# Designing an antibody against the toxin ParE1/3/4

The binder, an antibody Fv, covers a helical surface of the Mesorhizobium toxin ParE1/3/4, where charged and hydrophobic side chains mingle. All structures and binding outcomes here are computed predictions, not measurements.

Target: MAYKVTYRPLAVGDLDRIYDFIALDSAERAFSYVSRIRDHCDKLSEMPERGVPRDDLAPGVRTLSFERRVLIAYRVDHNAVRIVRVFYAGQDFPSEWVES

Starting design: VH: EVQLQQSGPELVQPGASVKISCKTSGYIYTINAIHWVKQSHGKSLEWIGGILTDIGETSYKQSFKDKATLTVDKSSSTAYMELNSLTSEDSAVYYCATTRFKYWGQGTLVTVSA VL: DILLTQSPAILSVSPGERVSFSCRASQSVKNFLHWFQQRINGSPRLLIEYANRLKSGIPSRFSGSGSGTDFTLTINSVESEDIADYYCQQLLSKPLTFGSGTKLEIK

Predicted complex (target, then binder):
């Protein structure tokens, strides 16, 4: 049974940050890169426990890397995967976990 | 919801400068780009430029490079556009808009009186 | 600069009719084409992203199609609140550009 993958408001905003950063130079590369990140996240529908448990960040959080430059943070509930944050290389992890 | 609140209308003399503000509020979404758009009376929309709010990097349409200056104050979540050396051709409504133009401010009317 | 040509300049239709707006780019913009509505005295309102993605909160009577150089915005059953100007915008290359607009009038 496939899990439904959803994106929380902060994760959408994180993706918009990545888009805008790249789009200053190339809108096409920005669109392609963010699309590939989303495709990678969407594969969690079939393998929701693929990511590494990261209870050190917050209880129940898992992380999945993309091309060594993106860290995807998510939670698994019943039949859903919730993408809560998307971090890009060179960003500091927050000292206190914030999600929506 | 994300909201953009612009400063009020301006009536100015030719040769003066004006600085328009655009304050963002709403969700805790990070707003990373603010774009500015000119709309002259009865005419289409014209992109002026944009600014990345986190690092202040700007991009301008060539025709506006010497006319407009975009800045941001991160502590107040406010972007600014300054228009210099105003002429009657600068009379227009000016909008700010977010990433990919998803949200727009209410517009700021600038009238340059002869 | 990429020129966006919108036609016709004015559309006049009755409530409940289907209407289509045309936007043609002077060179390919791939799918980097957005559609906006602007009511009288209002700000532009994003309707369609990337040629065919309906923005959240926009009524389902709006749809977009096309790619490359030829794009269409469609309202499948026009309502009185749809009286507005409609603009296309390309976001592929700088400077970002908008079409000249099409005015929708409802009889």
């Amino acid at each position: 049974m496939a899990y439904k993958v959803t994106y929380r408001p902060l994760a959408v905003g994180d993706l918009d940050r990545i888009y805008d950063f790249i789009a200053l130079d190339s809108a096409e590369r920005a669109f392609s890169y963010v699309s590939r990140i989303r495709d990678h996240c969407d594969k969690l529908s079939e393998m929701p426990e693929r990511g590494v448990p990261r209870d050190d960040l917050a209880p129940g959080v898992r992380t999945l890397s993309f091309e060594r430059r993106v860290l995807i943070a998510y939670r698994v509930d019943h039949n859903a995967v919730r993408i809560v944050r998307v971090f890009y290389a060179g960003q500091d992890f927050p000292s206190e976990w914030v999600e929506s | 919801e994300v909201q953009l609140q612009q400063s009020g209308p301006e009536l100015v003399q030719p040769g003066a400068s004006v600085k328009i503000s655009c304050k963002t509020s709403g969700y805790i979404y990070t707003i990373n780009a603010i774009h500015w758009v000119k709309q002259s009376h009865g005419k289409s929309l014209e992109w002026i430029g944009g600014i990345l709010t986190d690092i202040g990097e700007t991009s301008y349409k060539q025709s506006f490079k010497d006319k407009a200056t975009l800045t941001v104050d991160k502590s107040s979540s406010t972007a600014y556009m300054e228009l210099n050396s105003l002429t009657s051709e600068d009379s227009a409504v000016y909008y700010c808009a977010t990433t990919r133009f998803k949200y727009w401010g209410q517009g700021t009317l600038v009238t340059v009186s002869a | 600069d990429i020129l966006l040509t919108q036609s016709p300049a004015i559309l006049s239709v009755s409530p409940g009719e289907r209407v289509s707006f045309s936007c043609r780019a002077s060179q390919s913009v791939k799918n980097f084409l957005h559609w906006f509505q602007q009511r009288i005295n209002g700000s532009p309102r994003l309707l369609i992203e990337y040629a065919n993605r309906l923005k959240s909160g926009i009524p389902s009577r709006f749809s977009g199609s096309g790619s490359g150089t030829d794009f269409t915005l469609t309202i499948n059953s026009v309502e009185s609140e749809d009286i507005a100007d409609y603009y296309c915008q390309q976001l592929l290359s700088k400077p970002l550009t908008f079409g000249s607009g099409t005015k929708l009038e409802i009889k």

Numbering is sequential along each chain. Binder residues are marked VH or VL; all others are the target's. Each candidate is compared with the reference, the best design so far, and only improvements carry forward.

## Around target Leu24 and Phe31

Q: VH Ser59 grazes Leu24; VL Phe32 packs against Ala27, Glu28 and Phe31. Is predicted binding better or worse after VH Ser59 to Tyr and VL Phe32 to Gln?

A: Worse. The tyrosine rests on Leu24, but the glutamine only brushes Tyr19 and Phe31. Lost packing may outweigh the gain.

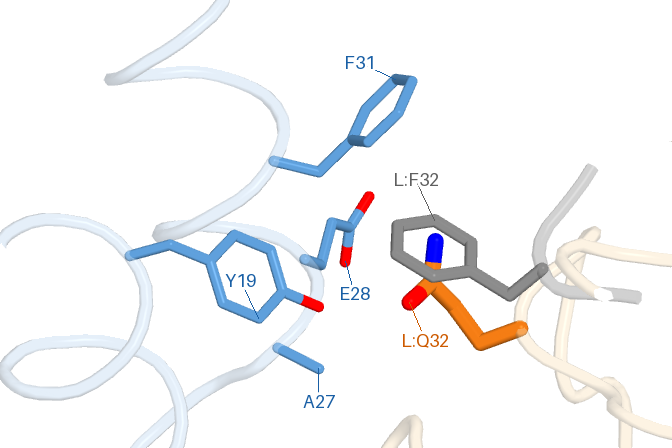
VL Phe32 to Gln near Tyr19, Ala27, Glu28 and Phe31, with the old side chain gray, the new orange and the target blue. These views use one predicted model apiece and draw its polar contacts as dashes; the discussion ignores those that don't recur across predictions.

Q: VH Thr99 packs against and hydrogen-bonds to Asp20; VL Lys94 hydrogen-bonds to Leu24's backbone. Is VH Thr99 to Ser with VL Lys94 to Phe an upgrade?

A: No, a predicted sidegrade. Serine keeps its hydrogen bond, while phenylalanine trades one for packing on Ala23 and Leu24, perhaps an even exchange.

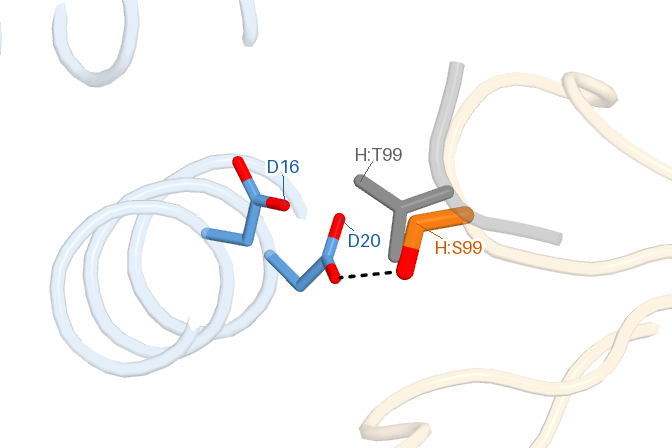
VH Thr99 to Ser beside Asp16 and Asp20.

Q: VH Leu52 lies against Asp20 and Leu24; VH Asp54 salt-bridges Arg17. Is VH Leu52 to His with VH Asp54 to Trp beneficial, detrimental or neutral?

A: Detrimental, by prediction. Histidine retains only Leu24, and tryptophan meets Gln91 instead of Arg17. The more polar histidine may suit this partly hydrophobic spot poorly.

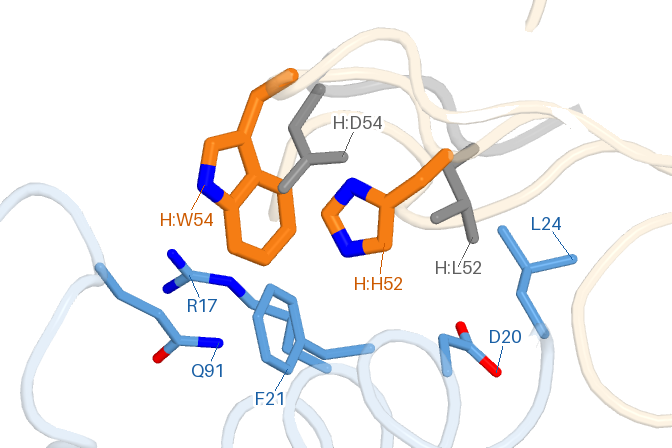
VH Leu52 to His and Asp54 to Trp amid Arg17, Asp20, Phe21, Leu24 and Gln91.

Q: VL Phe32 and VL Tyr50 both touch Phe31, and the tyrosine hydrogen-bonds to Tyr19. Should VL Phe32 to Ala with VL Tyr50 to Glu help engagement?

A: No, predicted engagement seems unaffected. Both replacements contact only Phe31. The Arg17 salt bridge disappears, but one forms between VH Lys102 and Asp16, possibly compensating.

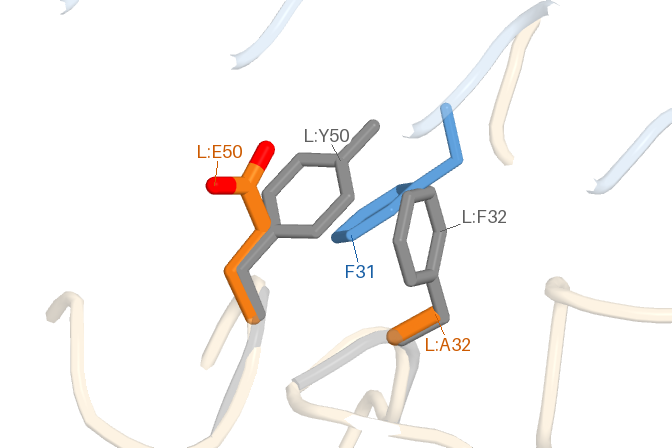
VL Phe32 to Ala and Tyr50 to Glu at Phe31, with the old binder overlaid on the new pose.

## Target Asp16, Asp20 and their neighbours

Q: VH Ile31 has no steady contact; VH Thr99 engages Asp20. Is weaker binding predicted after VH Ile31 to Ser with VH Thr99 to Ser?

A: No, better binding is predicted, and this candidate becomes the reference. VH Ser31 lacks steady contact, but VH Ser99 keeps the Asp20 bond and touches Asp16. VH Ala33's backbone bonds to Asp20, and VH Lys102 pairs with Asp16. Smaller side chains may let the loops settle closer, though neither swap earns sole credit.

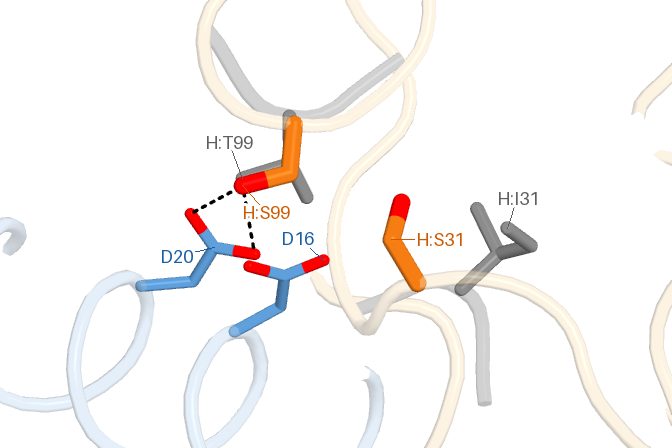
VH Thr99 to Ser and Ile31 to Ser, with Asp16 and Asp20.

Q: VH Asp54 pairs with Arg17; VL Tyr50 touches Phe31 and bonds to Tyr19. Is modelled binding better or worse after VH Asp54 to His and VL Tyr50 to Phe?

A: Neither; it is predicted to be similar. Both replacements pack on the same partners without the polar bonds, suggesting those bonds are dispensable.

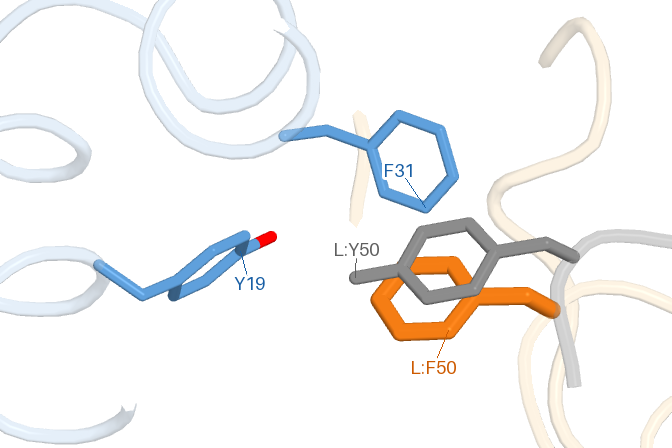
VL Tyr50 to Phe beside Tyr19 and Phe31.

Q: VH Arg100 salt-bridges Asp16 and lies against Tyr19; VL Arg53 touches Phe31. Is VH Arg100 to Trp with VL Arg53 to Tyr an upgrade?

A: No, a large predicted downgrade, with no reliable placement on the target. Losing a positive charge at Asp16 is a plausible cause, but either swap could contribute.

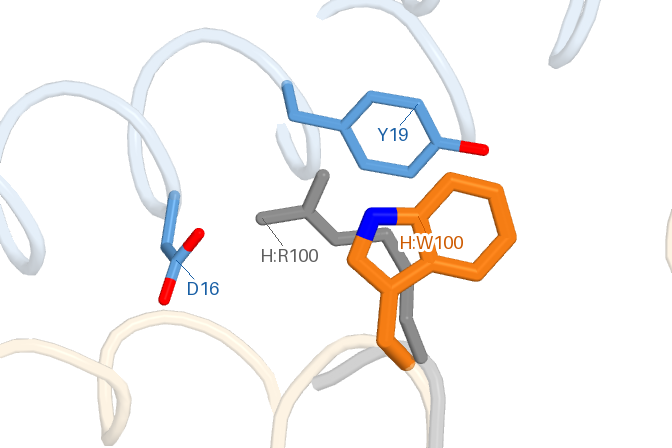
VH Arg100 to Trp near Asp16 and Tyr19.

Q: VH Tyr29 covers Leu10 and Gly13; VL Phe32 covers Ala27, Glu28 and Phe31. Is VH Tyr29 to Ser with VL Phe32 to Tyr beneficial, detrimental or neutral?

A: Strongly detrimental, by prediction, and the binder's position becomes uncertain. Serine offers little packing surface, and tyrosine's hydroxyl may fit poorly, but no dependable contacts settle the cause.

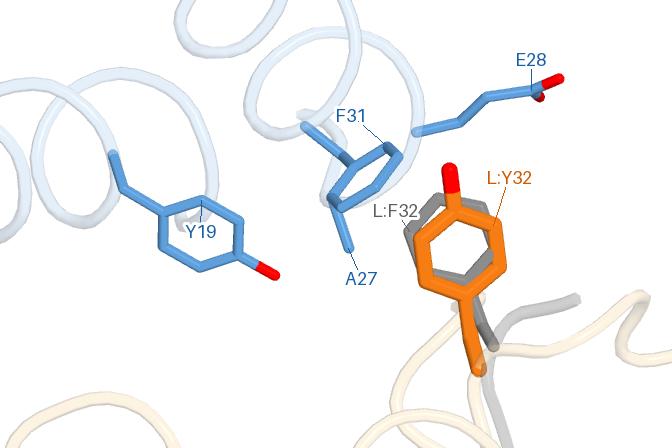
VL Phe32 to Tyr among Tyr19, Ala27, Glu28 and Phe31.

Q: VH Asp54 pairs with Arg17, and VH Lys102 with Asp16. Should VH Asp54 to Ala with VH Lys102 to Arg help engagement?

A: No, little change is predicted. Alanine lets go of Arg17, while arginine preserves the Asp16 bridge, so either positive side chain seems to serve.

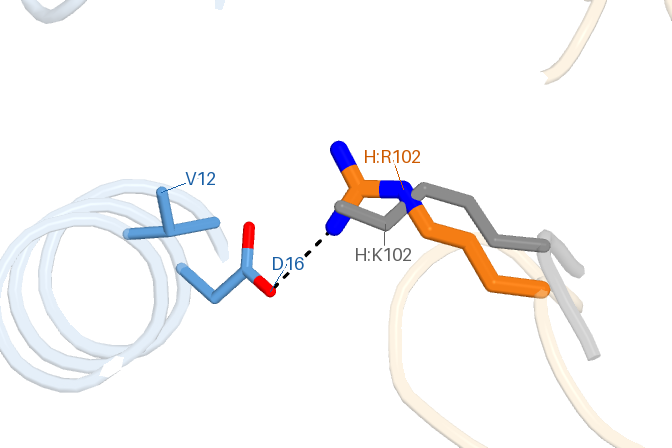
VH Lys102 to Arg near Val12 and Asp16.

## The flanks of the site

Q: VH Ser59 has no steady contact; VL Asn31 grazes Phe31. Is weaker binding expected from VH Ser59 to Ile with VL Asn31 to Phe?

A: No, better binding is predicted, making this the reference. Isoleucine packs on Leu24 and the new ring on target Phe31, probably burying more hydrophobic surface. VL Lys94's hydrogen bond moves to Ala23's backbone.

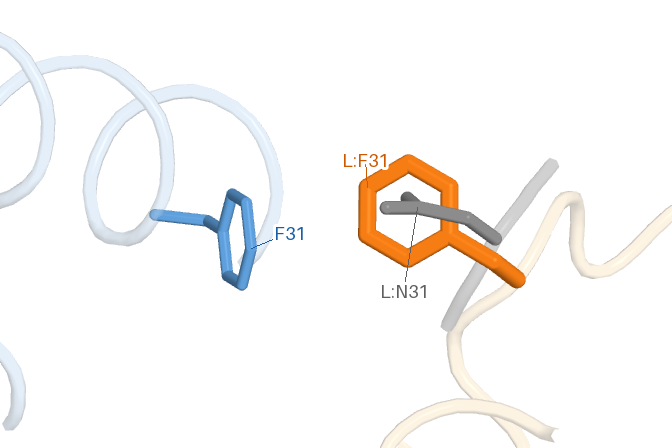
VL Asn31 to Phe beside target Phe31.

Q: VL Phe32 spans Ala27, Glu28 and Phe31; VL Arg53 also touches Phe31. Is computed binding better or worse after VL Phe32 to Leu and VL Arg53 to Val?

A: Far worse, the prediction says. Leucine reaches only Ala27, valine holds nothing steadily, and VH Lys102 loses Asp16. Uncovering target Phe31 at both positions may explain the drop.

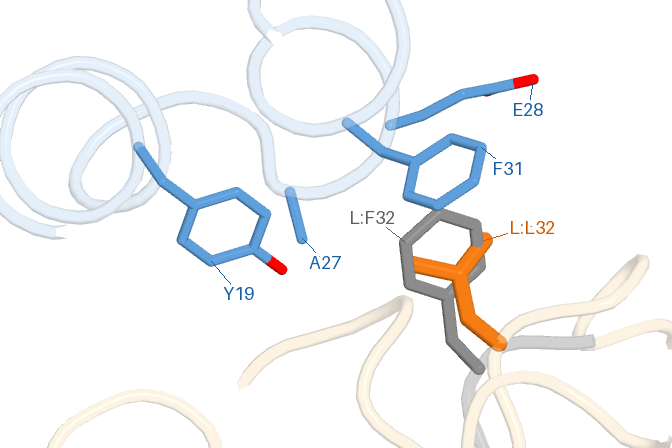
VL Phe32 to Leu among Tyr19, Ala27, Glu28 and Phe31.

Q: VH Ile28 touches Pro9; VH Asn32 packs against and hydrogen-bonds to Arg17. Is VH Ile28 to Val with VH Asn32 to Gln an upgrade?

A: Yes, a predicted upgrade and the new reference. Valine merely skims Leu10, while glutamine and VH Ser99 now pack on Asp16. A closer fit there may be responsible.

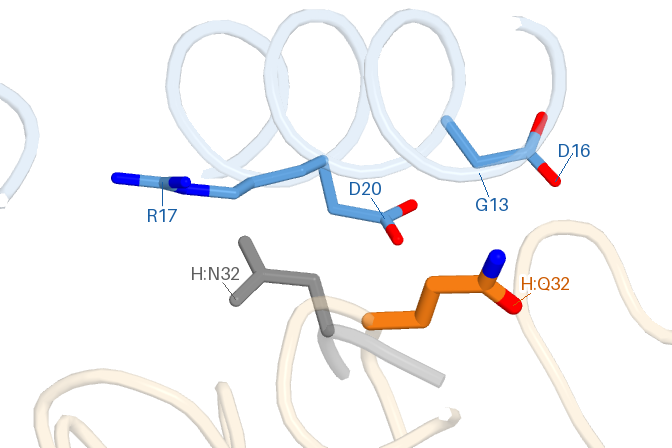
VH Asn32 to Gln amid Gly13, Asp16, Arg17 and Asp20.

Q: VH Asp54 pairs with Arg17; VL Phe31 packs on target Phe31. Is VH Asp54 to Tyr with VL Phe31 to Tyr beneficial, detrimental or neutral?

A: Neutral, by prediction. Neither tyrosine makes steady contact, and the contacts do not explain why these losses cost so little.

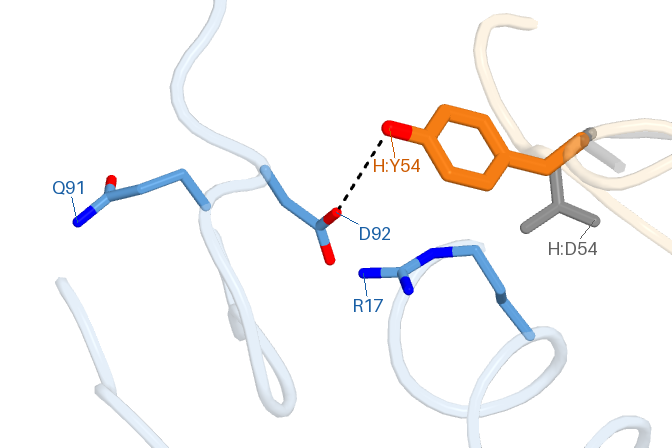
VH Asp54 to Tyr near Arg17, Gln91 and Asp92.

## The VH loops and the rim around target Phe31

Q: VH Leu52 covers Asp20, Phe21 and Leu24; VH Ile55 touches Phe21. Should VH Leu52 to Arg with VH Ile55 to Phe help engagement?

A: No, it is predicted to hinder it greatly. Arginine still meets Phe21 and Leu24 and bonds to Phe21's backbone, but phenylalanine finds no steady partner. The pose shifts and VH Ala33 loses Asp20, suggesting these bulkier residues fit badly.

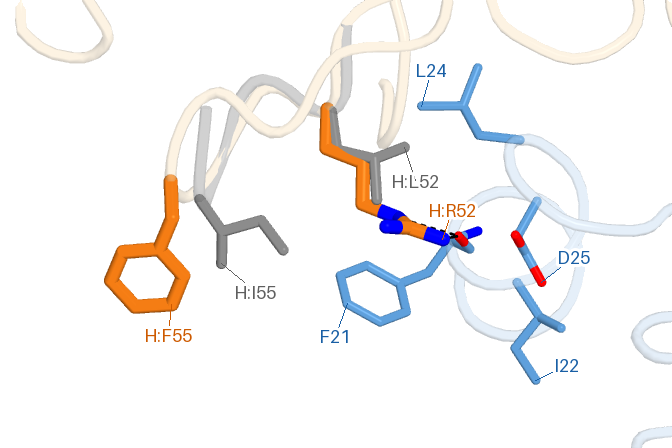
VH Leu52 to Arg and Ile55 to Phe near Phe21, Ile22, Leu24 and Asp25, with the old binder overlaid on the new pose.

Q: VH Tyr27 brushes Pro9 and Leu10; VL Tyr50 engages Tyr19 and Phe31. Is weaker binding predicted after VH Tyr27 to Trp with VL Tyr50 to Arg?

A: Yes, weaker binding is predicted. Tryptophan makes no steady contact. Arginine keeps only Phe31, which VL Arg53 loses, perhaps because the neighbouring positive charges repel.

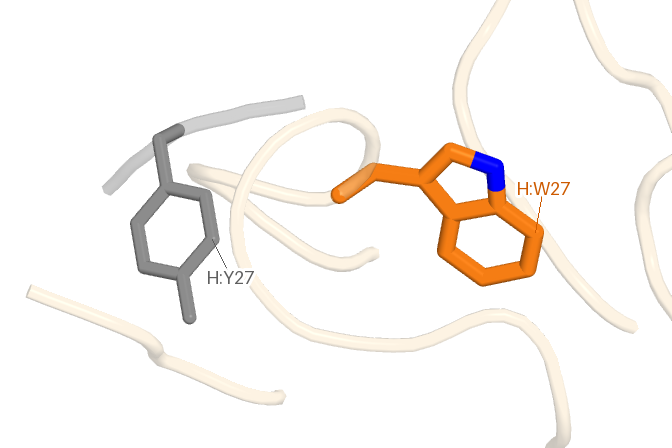
VH Tyr27 to Trp, with the old binder overlaid on the new pose and no target residue close enough to draw.

Q: VH Gln32 packs on Asp16, and VL Phe31 on target Phe31. Is modelled binding better or worse after VH Gln32 to His and VL Phe31 to Met?

A: Predicted to be worse. Methionine keeps its partner, but histidine leaves Asp16 for Gly13 and Arg17, possibly a poorer fit.

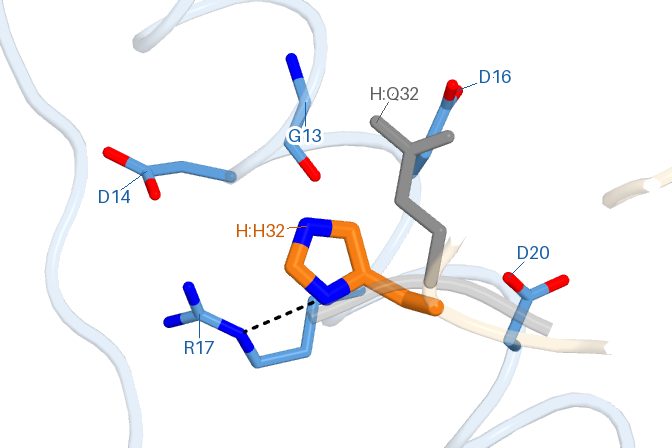
VH Gln32 to His amid Gly13, Asp14, Asp16, Arg17 and Asp20.

## What this surface wants

The best design carries VH Val28, Ser31, Gln32, Ile59 and Ser99, plus VL Phe31. It is predicted to bind far better than the start, with a confidently modelled interface.

Final design: VH: EVQLQQSGPELVQPGASVKISCKTSGYVYTSQAIHWVKQSHGKSLEWIGGILTDIGETIYKQSFKDKATLTVDKSSSTAYMELNSLTSEDSAVYYCATSRFKYWGQGTLVTVSA VL: DILLTQSPAILSVSPGERVSFSCRASQSVKFFLHWFQQRINGSPRLLIEYANRLKSGIPSRFSGSGSGTDFTLTINSVESEDIADYYCQQLLSKPLTFGSGTKLEIK

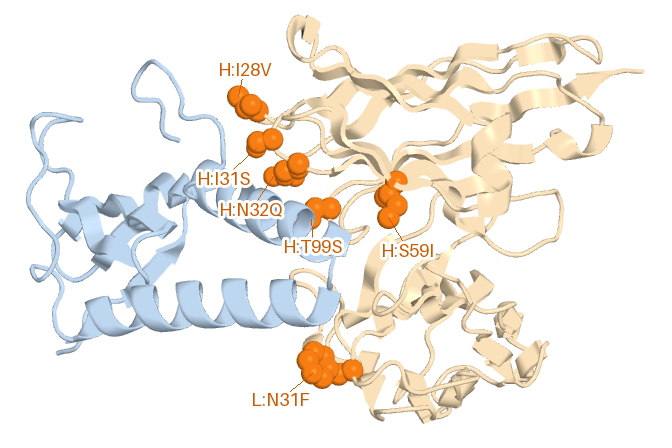
The final complex, target pale blue and binder pale orange, with side chains changed from the start as orange spheres.

Because swaps come in pairs, single-position lessons remain inferences. At target Asp16 and Asp20, the predictions favor positive charges at VH 100 and 102, a small hydroxyl side chain at VH 99 and glutamine at VH 32. Over Phe21 and Leu24, they favor aliphatic residues at VH 52, 55 and 59. Around target Phe31, they favor aromatic rings at VL 31, 32 and 50 alongside VL Arg53, although one candidate tolerates losing the latter two rings. The salt bridge from VH 54 to Arg17 appears optional.

The predictions argue against bulky or polar replacements at VH 52 and 55, removing the arginines at VH 100 or VL 53, shrinking VH Tyr29, and putting glutamine, leucine or tyrosine at VL 32.